# Reading a nanobody's interface with thioredoxin

The target is thioredoxin from Bacillota: MNPTIILSSQEQFNSLFENQAEALVLYFTTTTCNVCKSIFPKLEELMQGYTNPTIKIDAEMFPDIAGQHLIFTVPTILVFFEGKEVLRESRFIDFAKIDRMLDILKTEPQ

The starting nanobody, numbered sequentially along its chain: QVQLQESGGGLVQAGDSLRLSCTTSGSTSSIFITGWFRQAPGEEREFGASIFSSGRAIYADSVKGRFTISRDNAKNTVYLQMNSLKAEDTAVYYCAAITEYGDILGDGYSYWGQGTQVTVSS

Co-folded model of the target and the binder:
């Protein structure tokens, strides 16, 4: 079980964002986004194969976070690793690409 | 501005080892990740391995266990040690770098070397 974290505060975001040991997934949405209703279940299904945290962020509730991450449309899915954005998917979300990214980021040095 | 130059390519036999070098110059302290890609004739360019400024390395499944990426900061050089080479490893190998965020398996790399040919005969 790897439930999505529904963001409730800026302080929660800062804590989750700063304390990541592995990749972190950010999912930006709004309550009025109809496409998001079909996209989010697909993301939830994908993340059941991982232990990485996923944060669901309402861009209207948290406009400063959305602005700082240059979110101009929803849905947008970002992957962060070591504090850097390493993947951005919006509009035509490629879940196979997200899956490959998360899998590769689990690789340890040989 | 970052410049990259690959070296160390050549013709080897299957089962052999080869070490590629990628020397970086310019604003090298701004590099977040340095990676190796390869492209066989008629194929799309393929992610091989990358090393983060932290030293964390990542590998494509096709090279995992056979290739090792490493870095010598004193020489501004990233190495790709390729062991147990196969004919399928024949390709032009490109060194690339990210100084800004982006797709670390593909389109996020803004700086590219000119490539070095590796040919593995059976």

All structures and binding effects described here come from computational prediction rather than measurement.

## CDR3 against the target's helix and strand

Binder L105, in CDR3, rests against R100, M101 and I104 on a target helix. Is the L105I variant a predicted improvement over the starting design, our first template?

Result: No, it is predicted to be a large step backward. No reliable bound arrangement emerges. Isoleucine is as hydrophobic as leucine but branches closer to the backbone, so this patch probably selects for shape as well as oiliness.

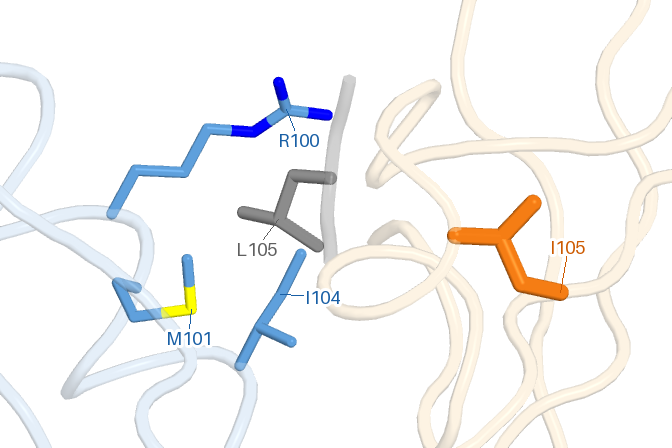
L105I is overlaid on the earlier design's pose, with the old side chain gray, the new one orange and target R100, M101 and I104 blue. Each close-up shows one of several predicted models, with close polar atoms joined by dashes; the text follows the consensus of the predictions, so the two can differ.

Binder Y101 lies against E85 on a target strand. Does Y101R favour or disfavour binding?

Result: It strongly disfavours predicted binding. The nanobody cannot be placed with confidence. Arginine could in principle pair with glutamate, but a complementary charge is apparently not enough, and the contacts leave the loss unexplained.

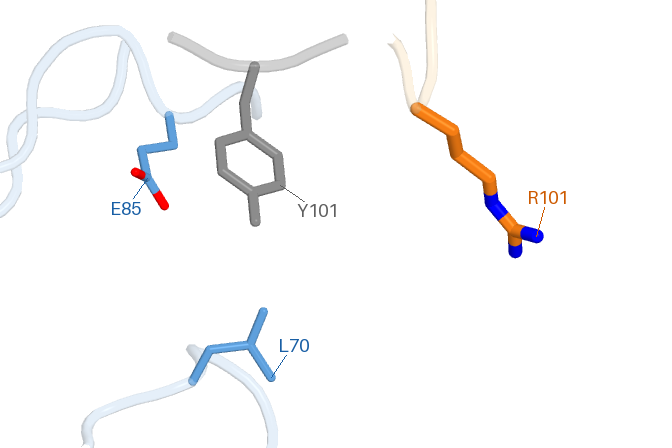
Y101R is superimposed on the earlier pose beside target L70 and E85.

Binder I104 forms a backbone-to-backbone hydrogen bond with target V86 and nestles against V86 and M101. Should we expect I104L to boost binding?

Result: No, expect a decline. The modelled complex becomes uncertain. Leucine offers the same backbone groups, which suggests that isoleucine's particular shape helps seat the loop between strand and helix.

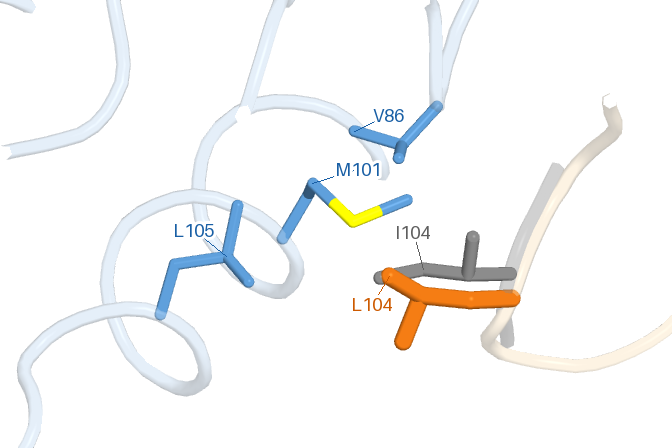
I104L is shown with target V86, M101 and L105.

The Y101D mutation puts a short acid in place of the binder tyrosine that touches target E85. Would this variant be a stronger or a weaker candidate?

Result: Much weaker, the prediction suggests. It yields no trustworthy pose. Repulsion from E85 may contribute, though charge alone cannot account for both aspartate and arginine faring badly.

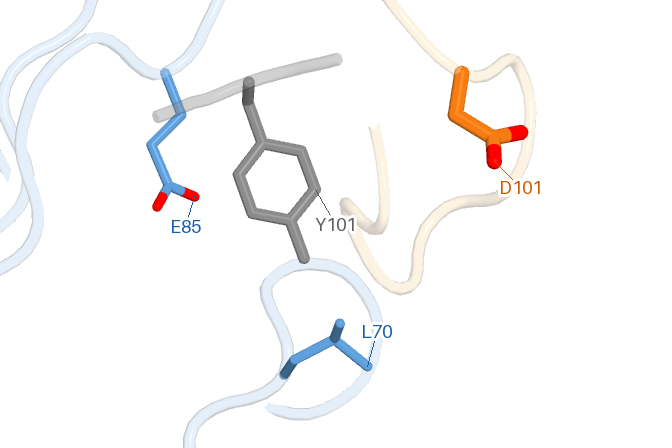
Y101D is laid onto the earlier pose near target L70 and E85.

## CDR2 at the end of the helix

Binder I58 contacts the target's helical I104 and L105. Is I58P expected to improve on the template?

Result: No, it is a major step backward in predicted binding. No convincing complex is found. Proline restricts the backbone and removes an amide hydrogen, so it may distort this stretch while also giving up hydrophobic contact.

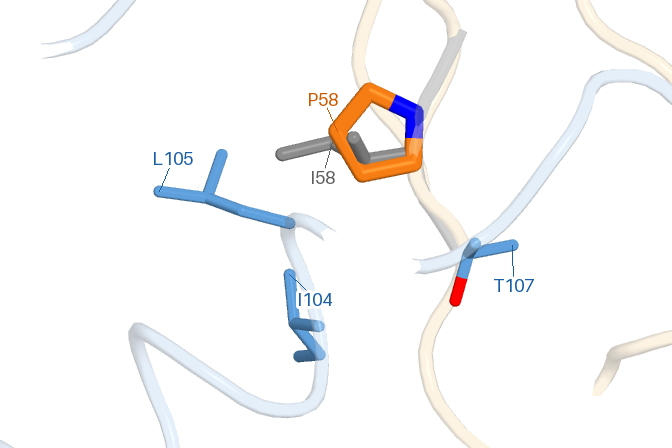
I58P is placed on the earlier pose with target I104, L105 and T107.

I58T keeps a branched side chain where the binder's isoleucine meets target I104 and L105. Does this mutation favour or disfavour binding?

Result: It heavily disfavours binding in the model. The placement is again unreliable. Threonine is smaller and more polar, and together with proline it suggests that this position needs isoleucine's nonpolar reach.

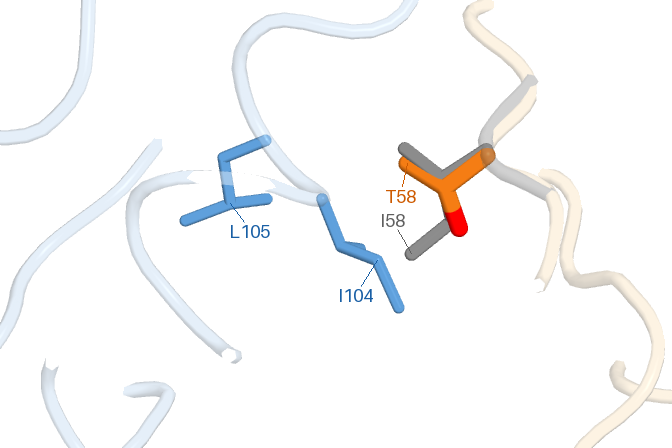
I58T is overlaid on the earlier pose next to target I104 and L105.

## CDR1 and the flanks of CDR3

Binder S110, in CDR3, has no persistent contact with the target. Should we expect a boost from S110D?

Result: Yes, a boost is predicted, and S110D joins the template. The aspartate makes no lasting target contact either, so direct interactions do not explain the gain. An effect on loop conformation or overall charge is possible.

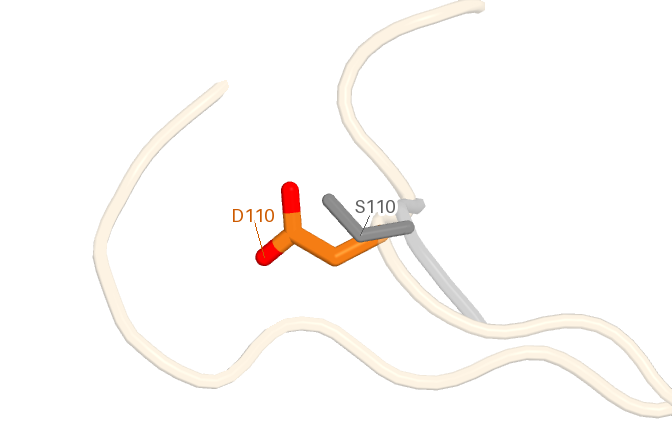
S110D is shown with no target residue near enough to draw.

Binder F32, in CDR1, leans on target K84 and V86. Would adding a hydroxyl through F32Y make a stronger or a weaker candidate?

Result: Weaker, according to the prediction. Tyrosine keeps K84 but loses V86. Binder G102 also loses its backbone hydrogen bond to target E85, and target L105 touches binder I58 instead of F52. The hydroxyl may nudge the binder enough to disturb its pairing with the strand.

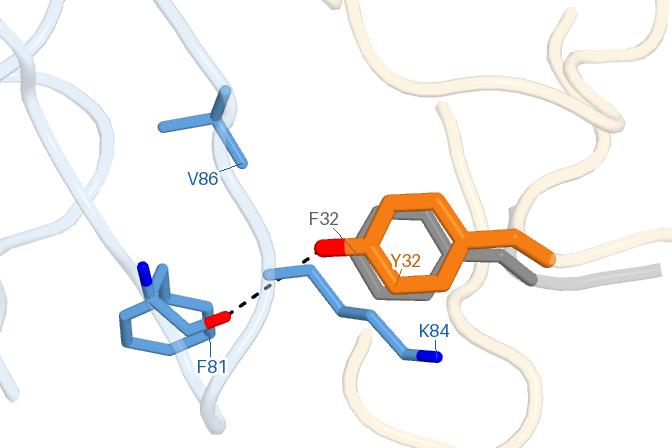
F32Y appears with target F81, K84 and V86.

Binder I98, near the start of CDR3, does not consistently touch the target. Is the I98M variant an improvement over the template?

Result: Yes, it is a predicted improvement, and the template now carries I98M with S110D. Methionine likewise has no regular target partner, and binder F32 loses its contact with target V86. Neither observation explains the gain, although the flexible side chain might help the loops settle.

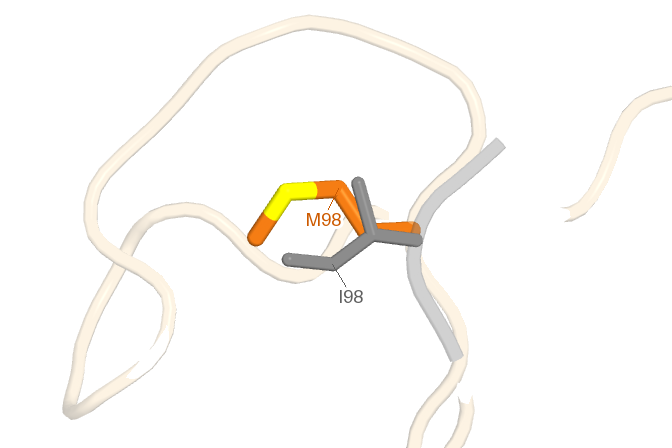
I98M is shown without target residues, as none lies close by.

Binder F32 now touches only target K84. Does F32V favour or disfavour binding?

Result: It disfavours computed binding. Valine makes no sustained target contact. Binder R56 trades its hydrogen bonds to the backbone of target L105 and K106 for a salt bridge with E82, while binder I58 replaces F52 against target L105. The ring therefore seems to help position the neighbouring CDR2.

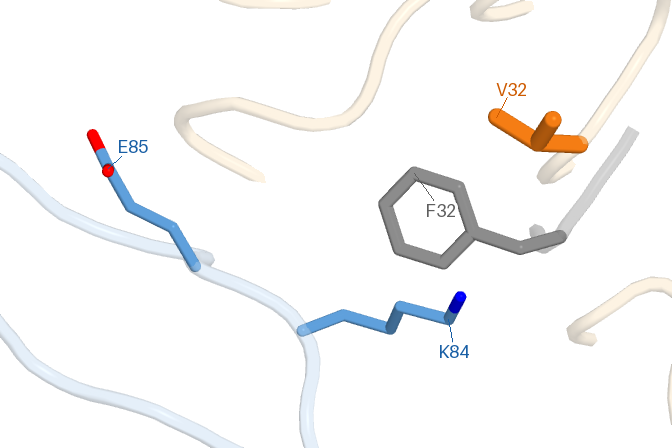
F32V is drawn beside target K84 and E85.

## The helix face and nearby loops

L105Y brings an aromatic ring to where the binder's leucine meets target R100, M101 and I104. Should we expect it to boost binding?

Result: No, expect a steep decline. The variant has no dependable docked position. Tyrosine may be too bulky or polar here, and since isoleucine also fares poorly, the site appears closely matched to leucine.

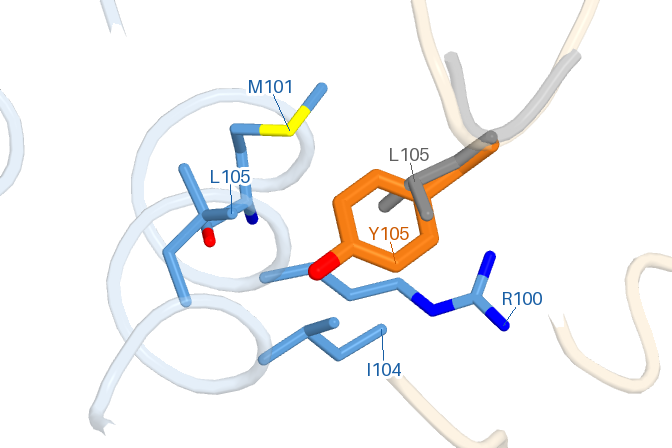
L105Y is superimposed on the earlier pose with target R100, M101, I104 and L105.

Binder R56 lies against target F81 and hydrogen-bonds to the backbone of target L105 and K106. Would R56K be a stronger or a weaker candidate?

Result: Weaker, as modelled. Lysine retains the F81 contact but loses the hydrogen bonds. With the charge unchanged, the likely difference is arginine's longer reach and broad guanidinium group, which can donate to several backbone carbonyls at once.

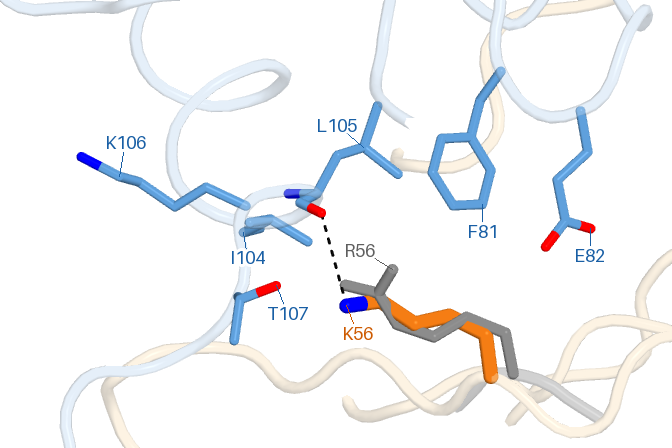
R56K is shown among target residues including F81, E82, L105 and K106.

Binder S54 hydrogen-bonds to E82 in a target loop. Is S54T an improvement over the template?

Result: No, the prediction is a step backward. Threonine keeps the hydrogen bond and adds packing against E82, so no lost contact accounts for the decline. Its extra methyl group may crowd the glutamate or strain the CDR2 turn.

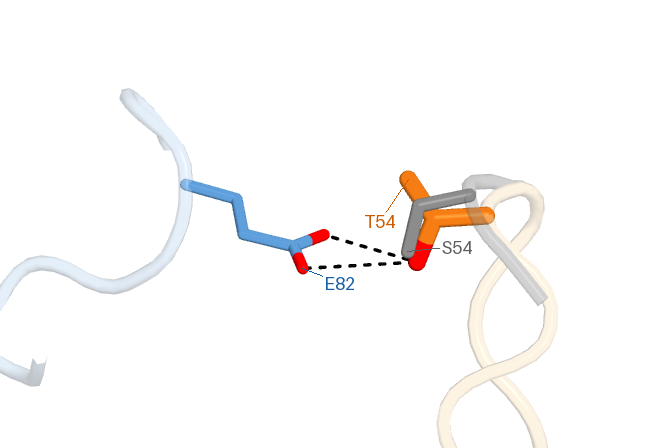
S54T is pictured with target E82.

## Along the target's strands

F32I swaps the binder ring that touches target K84 for a branched aliphatic side chain. Does it favour or disfavour binding?

Result: It sharply disfavours predicted binding. No bound pose is well supported. Tyrosine, valine and isoleucine all fall short of phenylalanine, suggesting a preference for a flat ring without a polar tip.

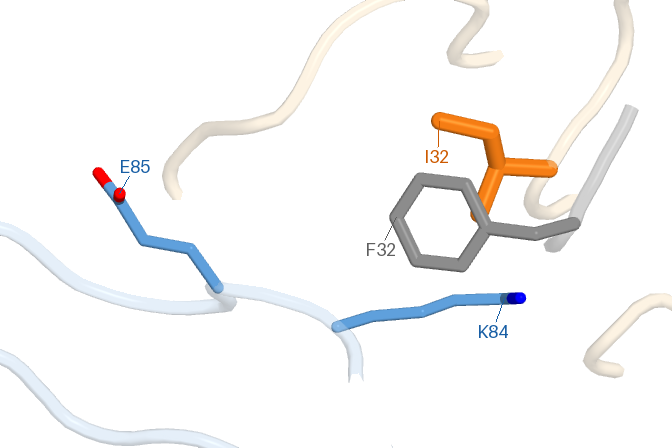
F32I appears next to target K84 and E85.

In the current template, binder Y101 contacts target K84 and E85. Should we expect Y101K to boost binding?

Result: Yes, a boost is expected, and Y101K enters the template. Lysine lies along target E85 and forms a salt bridge with it, which plausibly outweighs losing K84 and approaching the positive target R88. Its slimmer tip may fit where arginine's does not. However, arginine was tried before S110D and I98M were present, so the background could also matter.

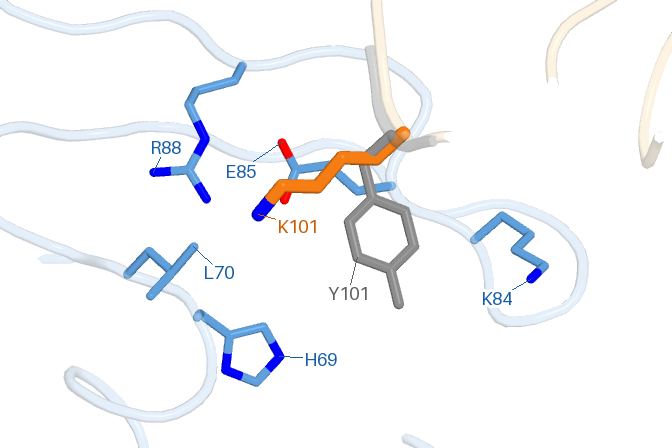
Y101K is shown with target H69, L70, K84, E85 and R88.

Binder I104 still pairs with the backbone of target V86 and touches V86 and M101. Would I104V, one carbon smaller, be a stronger or a weaker candidate?

Result: Far weaker, by prediction. Valine keeps the same hydrogen bond and partners, although binder F52 loses contact with target L105. These changes hardly explain so large a drop. Taken with leucine, the result suggests that both volume and branching matter here.

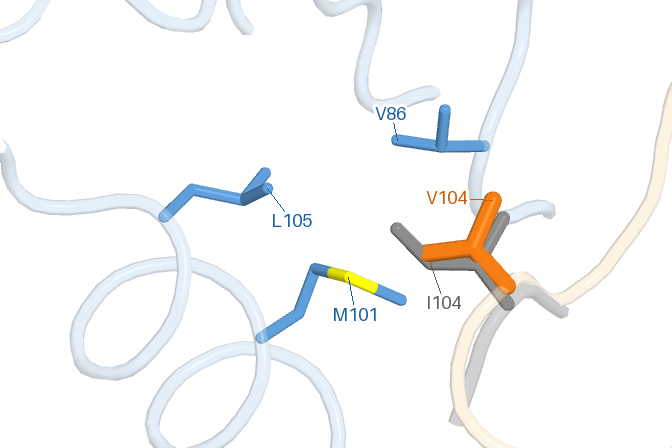
I104V is drawn with target V86, M101 and L105.

Binder F52, in CDR2, sits against target F81 and L105. Is F52W an improvement over the template?

Result: No, it is a large computed step backward. The binder finds no credible placement. Tryptophan's larger ring system may not fit the space that phenylalanine occupies.

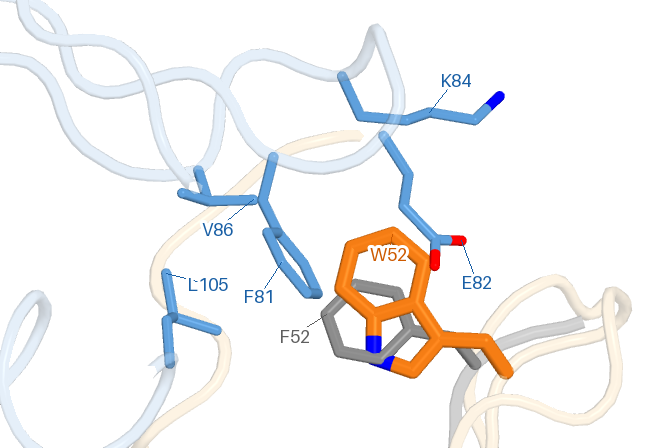
F52W is shown amid target F81, E82, K84, V86 and L105.

## The interface as a whole

The best design carries S110D, I98M and Y101K: QVQLQESGGGLVQAGDSLRLSCTTSGSTSSIFITGWFRQAPGEEREFGASIFSSGRAIYADSVKGRFTISRDNAKNTVYLQMNSLKAEDTAVYYCAAMTEKGDILGDGYDYWGQGTQVTVSS

It is predicted to bind far better than the starting nanobody, with moderate confidence in the modelled interface.

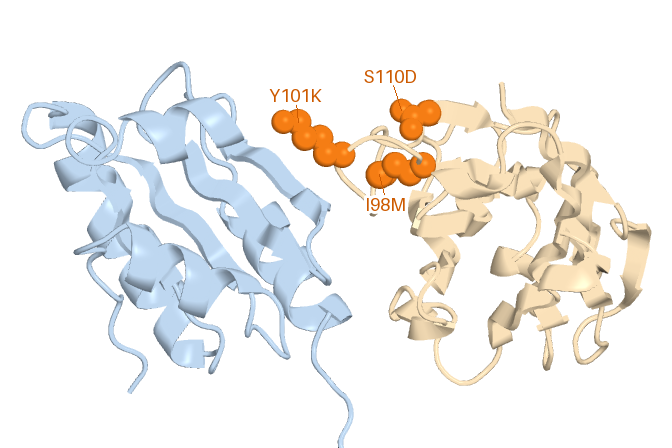
The whole final complex shows the target in pale blue, the binder in pale orange and the side chains that differ from the start as orange spheres.

What, then, does this thioredoxin want from a binder? In CDR3, the predictions favour precisely shaped hydrophobic residues: isoleucine at binder 104 against target V86 and M101, and leucine at binder 105 against the helix. Binder G102 and I104 pair with the backbone of target E85 and V86. Beside them, lysine at binder 101 forms a salt bridge with target E85, and binder D103, which was never varied, forms one with target K97. Methionine at binder 98 and aspartate at 110 are favoured too, for reasons the contacts do not reveal.

In the binder's other loops, the predictions favour phenylalanine at 32 against target K84, phenylalanine at 52 against target F81 and L105, and isoleucine at 58 against target I104. For hydrogen bonding, they prefer a small serine at 54 beside target E82 and an arginine at 56 that reaches the backbone at the helix's end.

The binder changes to avoid, on these predictions, are reshaping 104 or 105, altering the rings at 32 or 52, putting proline or threonine at 58, and choosing aspartate or arginine at 101. Even threonine for serine at 54 and lysine for arginine at 56 carry a predicted cost, so this surface appears to ask for a particular side-chain shape as much as for a class of chemistry.